Editing a nanobody against a polyhydroxyalkanoic acid system protein

The target was a polyhydroxyalkanoic acid system protein from Planctomycetia.

Target sequence, possibly a single domain: MPGFLTAVDHSLGQAEAQARVSTFLDQVQKQYQDMVSSWSGEWEENELNFELIAMNMKVTGVLEVTEDAVLVGGKIPFAMMMFKGRMENTMREELRKLLA

Starting nanobody, numbered sequentially like the target: EVQLQASGGGLVQAGGSLRLSCAASGSFVSIAAGAWYRQSPGKERELVAKSYGESAKYADSVKGRFTISNDAAKNTVDLQMNSLKPEDTAVYYCNAAVFFERNGRIYAPYVWGQGTQVTVSS

Predicted complex (target, then binder):
């Protein structure tokens, strides 16, 4: 199935980066309410398994926070393949702002 | 169950080039971020290059000569090694985050590949 992958480096260390990511994700549905209708995620240590519903389509994946990077990857519906690049760019830009 | 296979090593004269490739094996896998390390006899394994998608970091000793890249079509993390020197002689190892799905859940463990020998003769 089609997938997406992005990574953003940071200099915060794992603990600070993970705290920022977790705080941001607590508000992602509110902040992006025009695009995201639901969001859920479950952390296991430094890995977050997530599911979001955007534009009535399900995106699932994993986010991993390390000492020097955040990696995000997952599956998108085939119908969203034309938006893969924009989605990856948006995720990357949001993560860059968050981790700066 | 998820494995990385490193390949492309060999013997080359100083000034030559080699391309190392690190491939993930298994159904429904993708490499997200990858790194190449090397180890000479009697020394500790050291980072050579690490990719973060858009950006990469390199050991000072290889900057300008080595380039790390991801090939999504082949599902590999490659290391292009140019202007090789005898001091680059080592076993090279890849380490990468490998995304895979099992029972509806997605995992991204960091996995080590087997080493591939690079020998640079003067």
């Amino acid at each position: 199935m089609p997938g997406f992958l992005t990574a953003v480096d940071h200099s915060l260390g794992q603990a600070e980066a993970q705290a920022r990511v977790s705080t941001f994700l607590d508000q992602v549905q509110k902040q992006y309410q025009d695009m995201v209708s639901s969001w859920s995620g479950e952390w296991e240590e430094n890995e977050l398994n997530f599911e979001l519903i955007a534009m009535n389509m399900k995106v699932t994946g994993v986010l991993e926070v390390t000492e020097d990077a955040v990696l995000v990857g997952g599956k998108i519906p085939f119908a969203m393949m034309m938006f893969k690049g924009r989605m990856e760019n948006t995720m990357r830009e949001e993560l860059r702002k968050l981790l700066a | 169950e998820v494995q990385l296979q490193a390949s492309g090593g060999g013997l080359v004269q100083a000034g030559g080039s080699l391309r190392l490739s690190c491939a993930a094996s298994g159904s429904f896998v993708s490499i997200a971020a990858g790194a190449w390390y090397r180890q000479s006899p009697g020394k500790e394994r050291e980072l050579v290059a690490k990719s973060y998608g858009e950006s990469a970091k390199y050991a000072d000793s290889v900057k300008g000569r080595f380039t790390i890249s991801n090939d999504a079509a082949k599902n590999t993390v490659d290391l292009q090694m140019n202007s090789l020197k005898p001091e680059d002689t080592a076993v090279y190892y890849c380490n990468a985050a490998v995304f895979f799905e099992r029972n509806g859940r997605i995992y991204a463990p960091y996995v080590w590949g087997q080493g591939t020998q690079v020998t640079v003769s003067s």

All structures and effects on binding described here came from computation, not from experiments.

1. G53Q/Y110L was predicted to impair binding severely, so the starting nanobody remained the reference. In CDR2, Gly53 had made no lasting contact, while Tyr110 in CDR3 had rested on target Leu71. The candidate could not be docked reliably, and neither edit could be singled out.

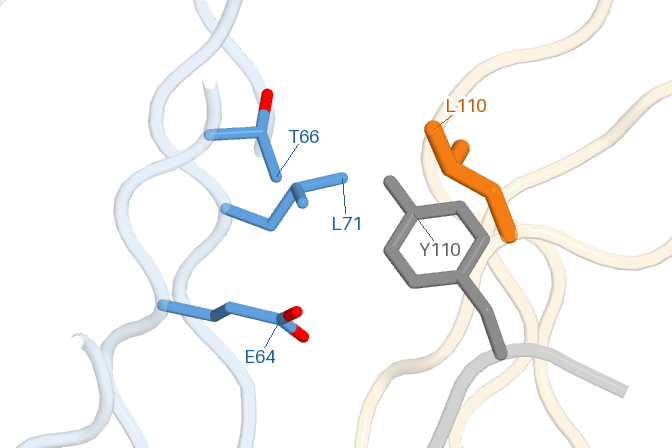
Y110L beside target Glu64, Thr66 and Leu71, with the old side chain gray, the new one orange and target residues blue. These views use one predicted model apiece and draw its polar contacts as dashes; the text counts only contacts that most of the models share.

2. F28W/S30F, both in CDR1, had a positive predicted effect and became the reference. Phe28 had lain against target Met1 and Lys75. Trp28 kept Lys75, reached Gly74 and hydrogen-bonded to the Met1 backbone, plausibly through the indole NH that phenylalanine lacks. Ser30 had touched target Leu5, whereas Phe30 only grazed Phe4 and Gly74.

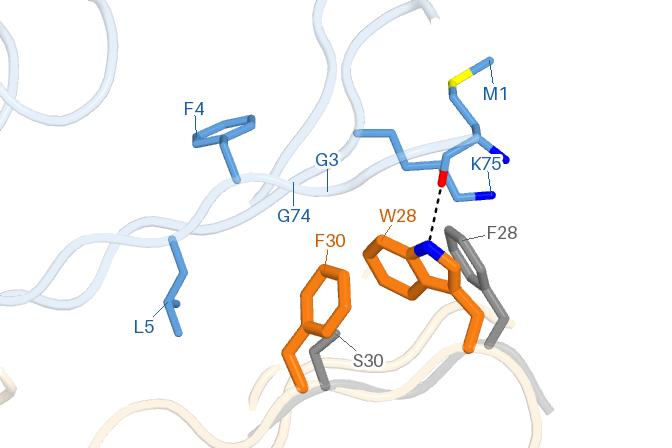
F28W/S30F with target Met1, Phe4, Leu5, Gly74 and Lys75.

3. E101S/I106Y, in CDR3, was predicted to be deleterious and was dropped. Glu101 had formed a salt bridge with target Lys75, which the short, uncharged serine could not replace. Ile106 had covered target Val62 and Gly74, and Tyr106 covered Gly61, Val62 and Lys75. The lost charge pair was a likely cost, though the tyrosine may have contributed.

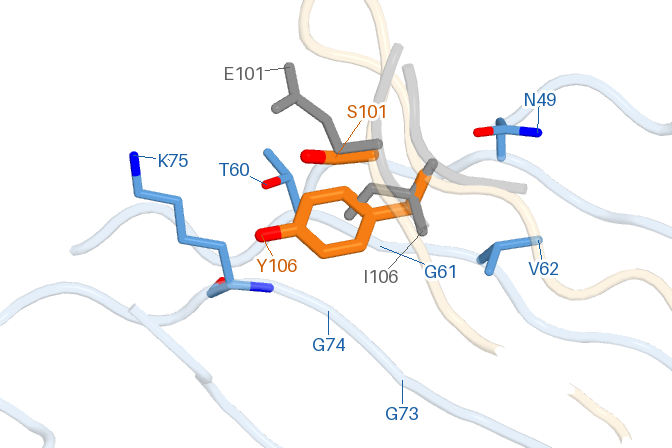
E101S/I106Y with target Gly61, Val62, Gly74 and Lys75.

4. For F30L/A32Y, the predicted effect was strongly negative, and the reference stood. Phe30 had been only lightly engaged, while Ala32, also in CDR1, had sat against target Leu5. No trustworthy complex emerged, so crowding by the much larger tyrosine was only a possibility.

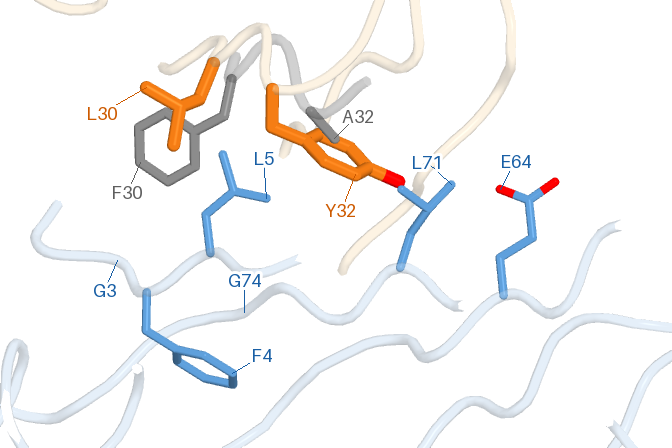
F30L/A32Y near target Phe4, Leu5 and Gly74.

5. E101D/A108L was predicted to improve binding and was carried forward. Asp101, although shorter than glutamate, preserved the salt bridge to target Lys75. Ala108 in CDR3 had only brushed the target's strands, but Leu108 settled on Glu64 and Leu71, suggesting room for more hydrophobic bulk. Binder Ser55 and Tyr110 also gained hydrogen bonds to target Asp9 and Glu64, respectively, so the benefit may have had several sources.

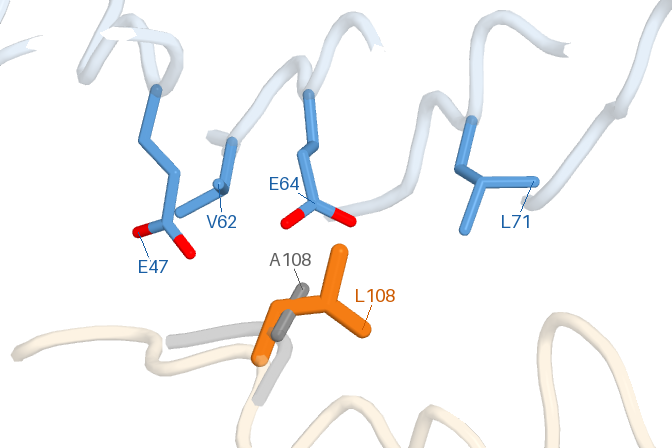
A108L with target Glu47, Val62, Glu64 and Leu71.

6. I31P/Y110L was predicted to be highly deleterious and was discarded. Ile31 in CDR1 had skimmed target Leu5, and Tyr110 had lain against and hydrogen-bonded to target Glu64. The candidate had no dependable binding geometry. Leucine cannot make that bond, and Y110L also featured in candidate 1, but proline could equally have distorted CDR1.

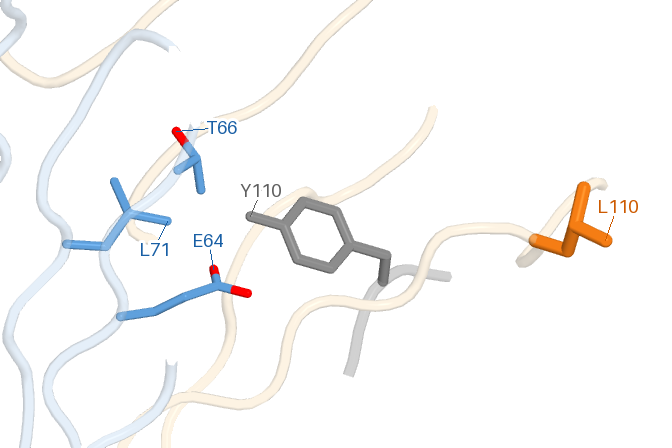
Y110L near target Glu64, Thr66 and Leu71, with the candidate overlaid on the earlier design's pose.

7. I106L alone was predicted to be beneficial, giving a new reference. Ile106 had touched target Val62, Gly74 and Lys75; leucine gave up Gly74 and added Thr60 and Gly61. The two side chains are the same size, so branching farther from the backbone probably suited this strand surface better. In CDR1, Trp28 lost its hydrogen bond but reached target Pro2, and Phe30 moved onto Met1 and Pro2.

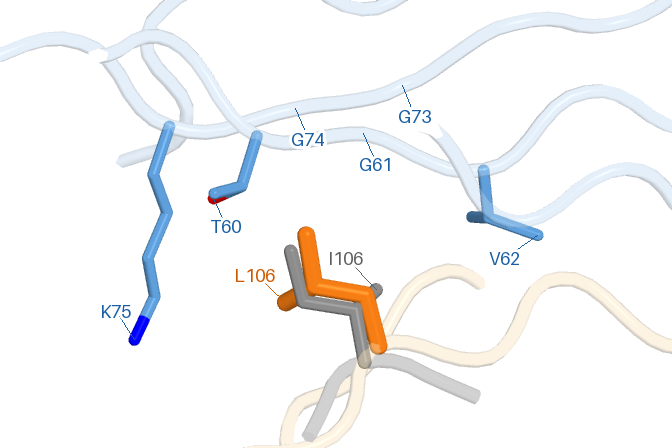
I106L with target Thr60, Gly61, Val62, Gly74 and Lys75.

8. The predicted effect of W28F/L106V was negative, leaving the reference unchanged. Trp28 had spanned target Met1, Pro2 and Lys75, but Phe28 made only glancing contact with Met1. Val106 retained target Gly61, Val62 and Lys75 while falling short of Thr60. Both smaller side chains covered less surface, and either could have been responsible.

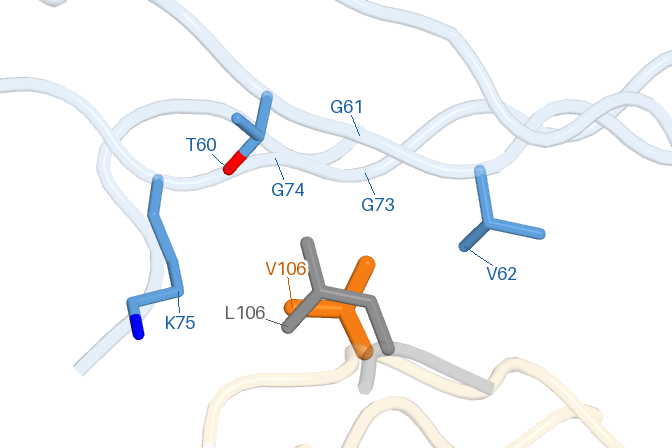
L106V with target Thr60, Gly61, Val62 and Lys75.

9. Y52L was predicted to be neutral and was not adopted. Tyr52 in CDR2 had lain across target Asp9, Asp68 and Ala69 and hydrogen-bonded to Asp68. Leucine kept only the packing against the aspartates. The hydroxyl therefore seemed dispensable, perhaps because an exposed aspartate can bond to water instead.

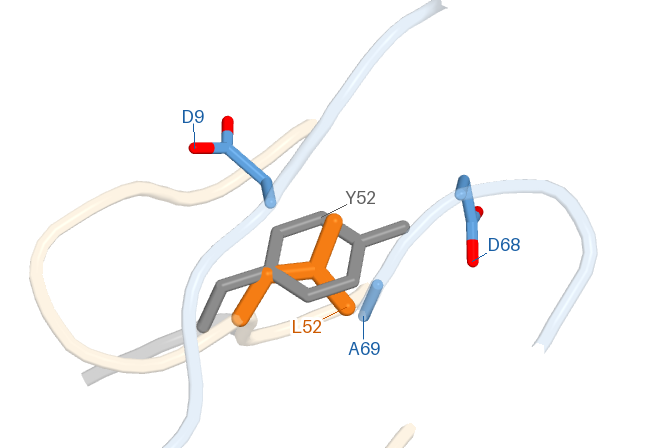
Y52L with target Asp9, Asp68 and Ala69.

10. W28F/L106I was predicted to impair binding greatly and was rejected. Phe28 again lost most of the tryptophan's hold on the target's N-terminus and Lys75, and Ile106 traded target Thr60 for Gly74. Binder Ser55 and Phe99 also lost contacts, which a new salt bridge from Lys57 to target Asp9 apparently did not offset. The local contacts did not explain why isoleucine fared worse than valine had in candidate 8.

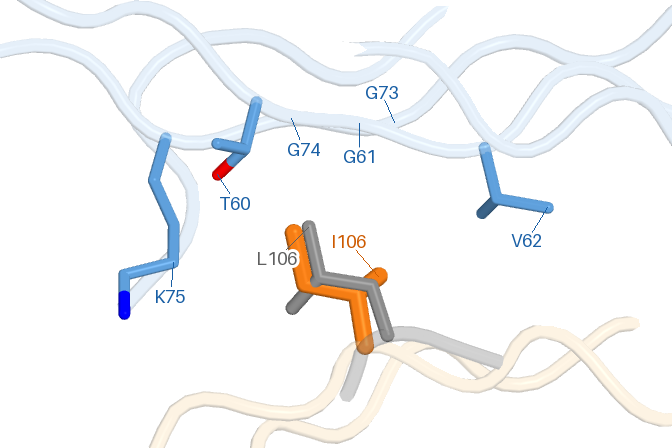
L106I with target Thr60, Gly61, Val62, Gly74 and Lys75.

11. L106I/L108K had a strongly negative predicted effect and was not kept. Leu106 had covered target Thr60 through Val62 and Lys75, and Leu108 had nestled against Val62, Leu71 and Val72. No credible arrangement of the complex was found. Placing a charge on that hydrophobic patch was plausibly costly, and it came on top of reversing a favorable edit.

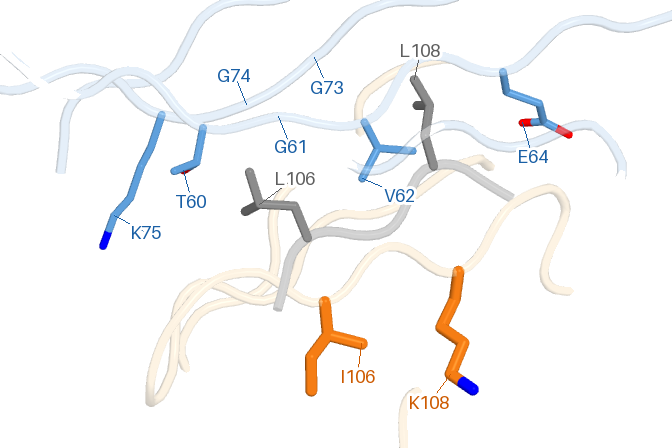
L106I/L108K near target Thr60, Val62, Glu64 and Lys75.

12. W28F/A32S was predicted to be very deleterious, so the reference held. Phe28 kept none of the tryptophan's contacts, while Ser32 still touched target Leu5 as alanine had. Binder Phe30 came off target Met1 and Pro2, and Phe99 also left Pro2. This suggested a general loosening around the target's N-terminus, although a polar serine beside Leu5 may have added to the cost.

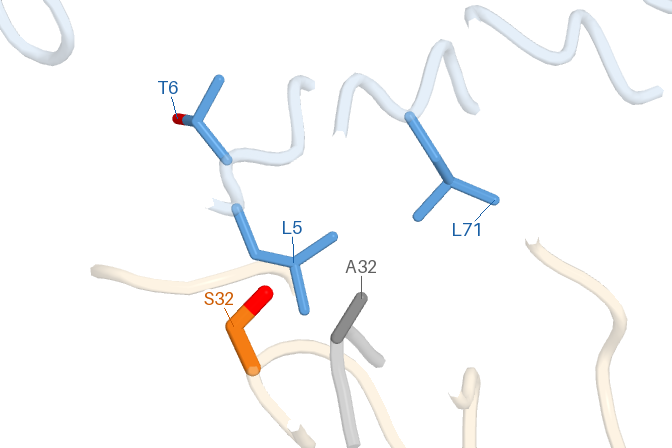
A32S with target Leu5, Thr6 and Leu71.

13. F30S/P109E was predicted to impair binding and was set aside. Phe30 had covered target Met1 and Pro2, whereas serine merely brushed Leu5. Pro109 in CDR3 had grazed target Glu64, and glutamate found no stable partner. Binder Trp28 also lost target Pro2 and Lys75, hinting that the CDR1 aromatics supported each other. An acid near Glu64, or a more flexible CDR3, could also have mattered.

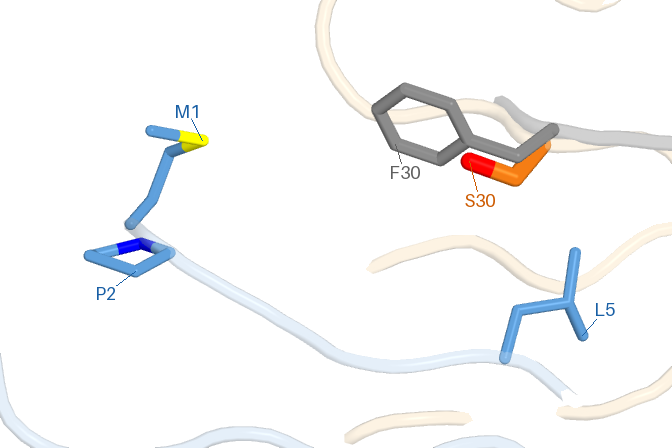
F30S with target Met1, Pro2 and Leu5.

14. The predicted effect of F99L/R105K, in CDR3, was neutral, and the reference was retained. Phe99 had reached target Pro2, Leu5, Val62, Gly73 and Gly74; leucine kept Pro2, Leu5 and Gly73. Lys105 preserved arginine's salt bridge with target Glu44 and added contact with Asn49. Keeping the hydrophobic character and the charge may have sufficed, or opposing effects may have cancelled.

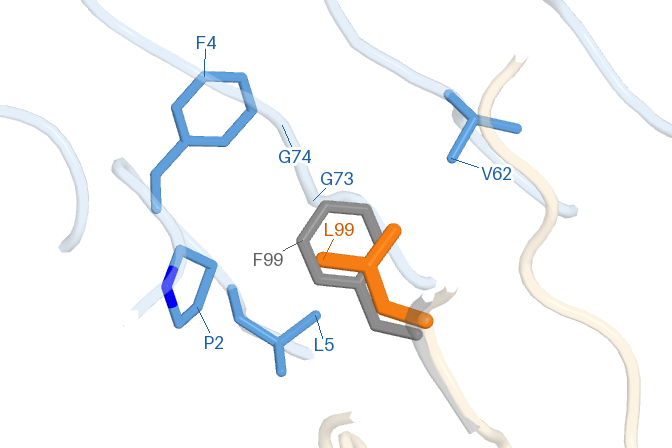
F99L with target Pro2, Leu5, Val62, Gly73 and Gly74.

15. A32Y by itself was predicted to impair binding severely and was dropped. Alanine had touched only target Leu5, while tyrosine extended along Leu5, Thr6 and Ala7, and binder Trp28 lost target Pro2. More contact thus did not mean a better fit. The ring was probably too bulky for this site, which would also account for candidate 4.

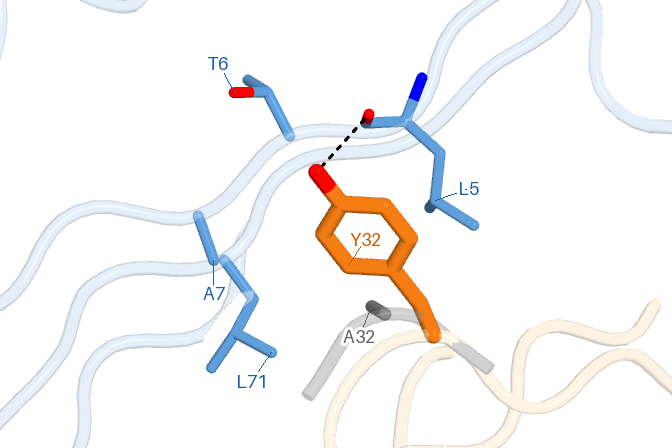
A32Y with target Leu5, Thr6 and Ala7.

16. Y52F/G53S was predicted to improve binding and became the reference. Phe52 kept tyrosine's packing on target Asp9, Asp68 and Ala69, without the hydrogen bond. Where Gly53 had been unengaged, Ser53 hydrogen-bonded to target Thr6 and the Ala7 backbone, including a bond between the two main chains. A small polar residue pairing with this strand was the likelier source of the gain, although it was not tested alone.

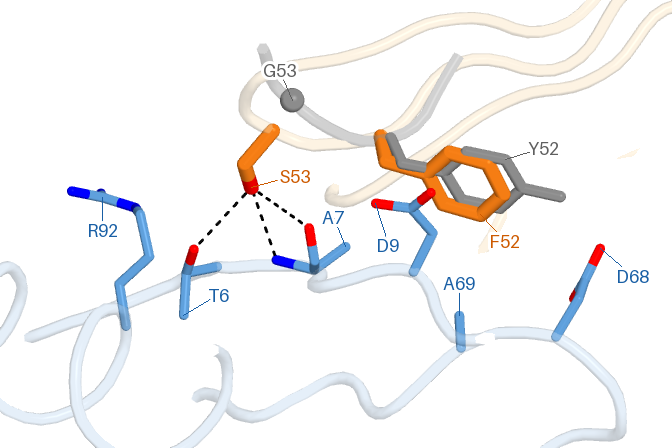
Y52F/G53S with target Thr6, Ala7, Asp9, Asp68 and Ala69.

17. With F52L/L108V, the predicted effect was sharply negative, and neither edit was kept. Leu52 held target Asp9 but lost Asp68 and Ala69. Val108 touched target Val62 and Glu64, no longer reaching Leu71 or Val72, and CDR1 lost contacts at the target's N-terminus. Since leucine at 52 had been tolerated in candidate 9, the shorter valine was the stronger suspect, though the background now differed.

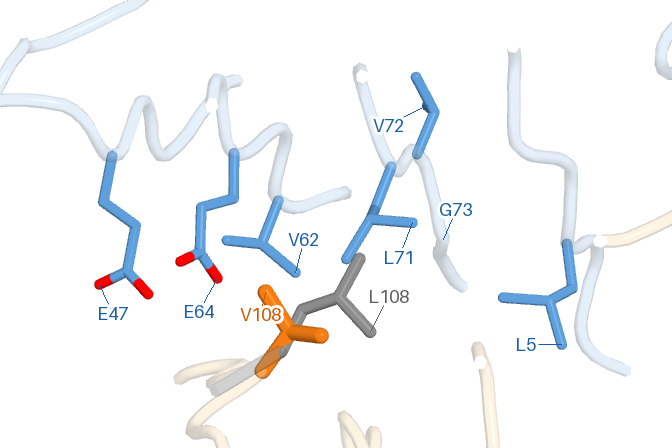
L108V with target Val62, Glu64, Leu71 and Val72.

18. F52H/K57T, in CDR2, was predicted to be deleterious and was not carried forward. His52 hydrogen-bonded to target Asp9 but left Asp68 and Ala69. Lys57 had hovered near both aspartates, and threonine made no lasting contact. Binder Ser53 lost its main-chain bond to target Ala7, and Glu54 its salt bridge to target Arg96. A more polar ring, the removal of a positive charge beside an acidic patch, or both may have unsettled the loop.

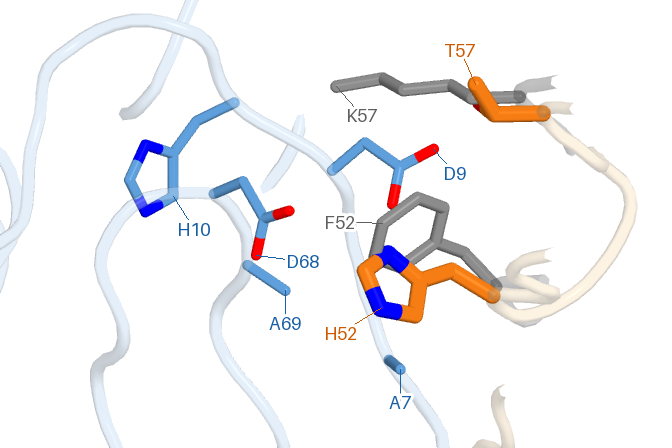
F52H/K57T with target Ala7, Asp9, Asp68 and Ala69.

The best design overall was candidate 16, carrying F28W/S30F/Y52F/G53S/E101D/I106L/A108L. It was predicted to bind far better than the starting nanobody, with a confidently modelled interface.

Final sequence: EVQLQASGGGLVQAGGSLRLSCAASGSWVFIAAGAWYRQSPGKERELVAKSFSESAKYADSVKGRFTISNDAAKNTVDLQMNSLKPEDTAVYYCNAAVFFDRNGRLYLPYVWGQGTQVTVSS

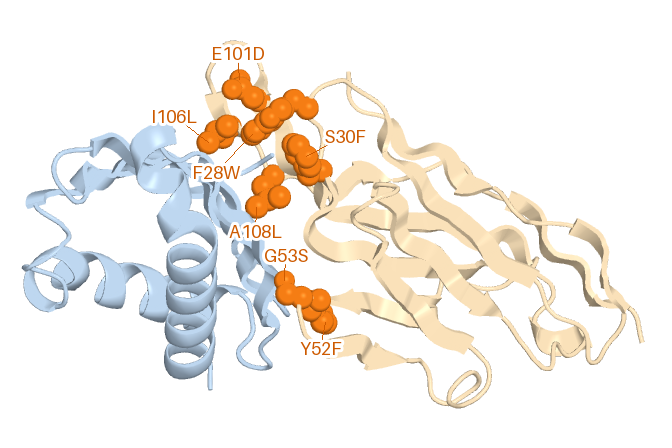
The final complex, with the target pale blue, the binder pale orange and the side chains changed from the start as orange spheres.

The predictions favored broad hydrophobic coverage of the target's strands and N-terminus. In CDR3, that meant Leu106 on target Thr60 through Val62, Leu108 on Val62, Leu71 and Val72, Tyr110 beside Leu71, and phenylalanine or possibly leucine at 99. In CDR1, it meant Trp28 and Phe30 over target Met1 and Pro2, with a small alanine at 32 against Leu5. In CDR2, they favored a hydrophobic residue at 52, with no need for a hydroxyl, and serine at 53 bonding to target Thr6 and Ala7.

Complementary charges completed the modelled interface: an acid at binder position 101 for target Lys75, a base at 105 for Glu44, and the unedited Lys50 and Glu54 for Asp68 and Arg96, respectively. The predictions argued most directly against tyrosine at 32 and isoleucine in place of Leu106. On evidence from paired edits only, they also disfavored smaller residues at 28 and 30, histidine at 52, loss of the acid at 101, valine or lysine at 108, and leucine at 110.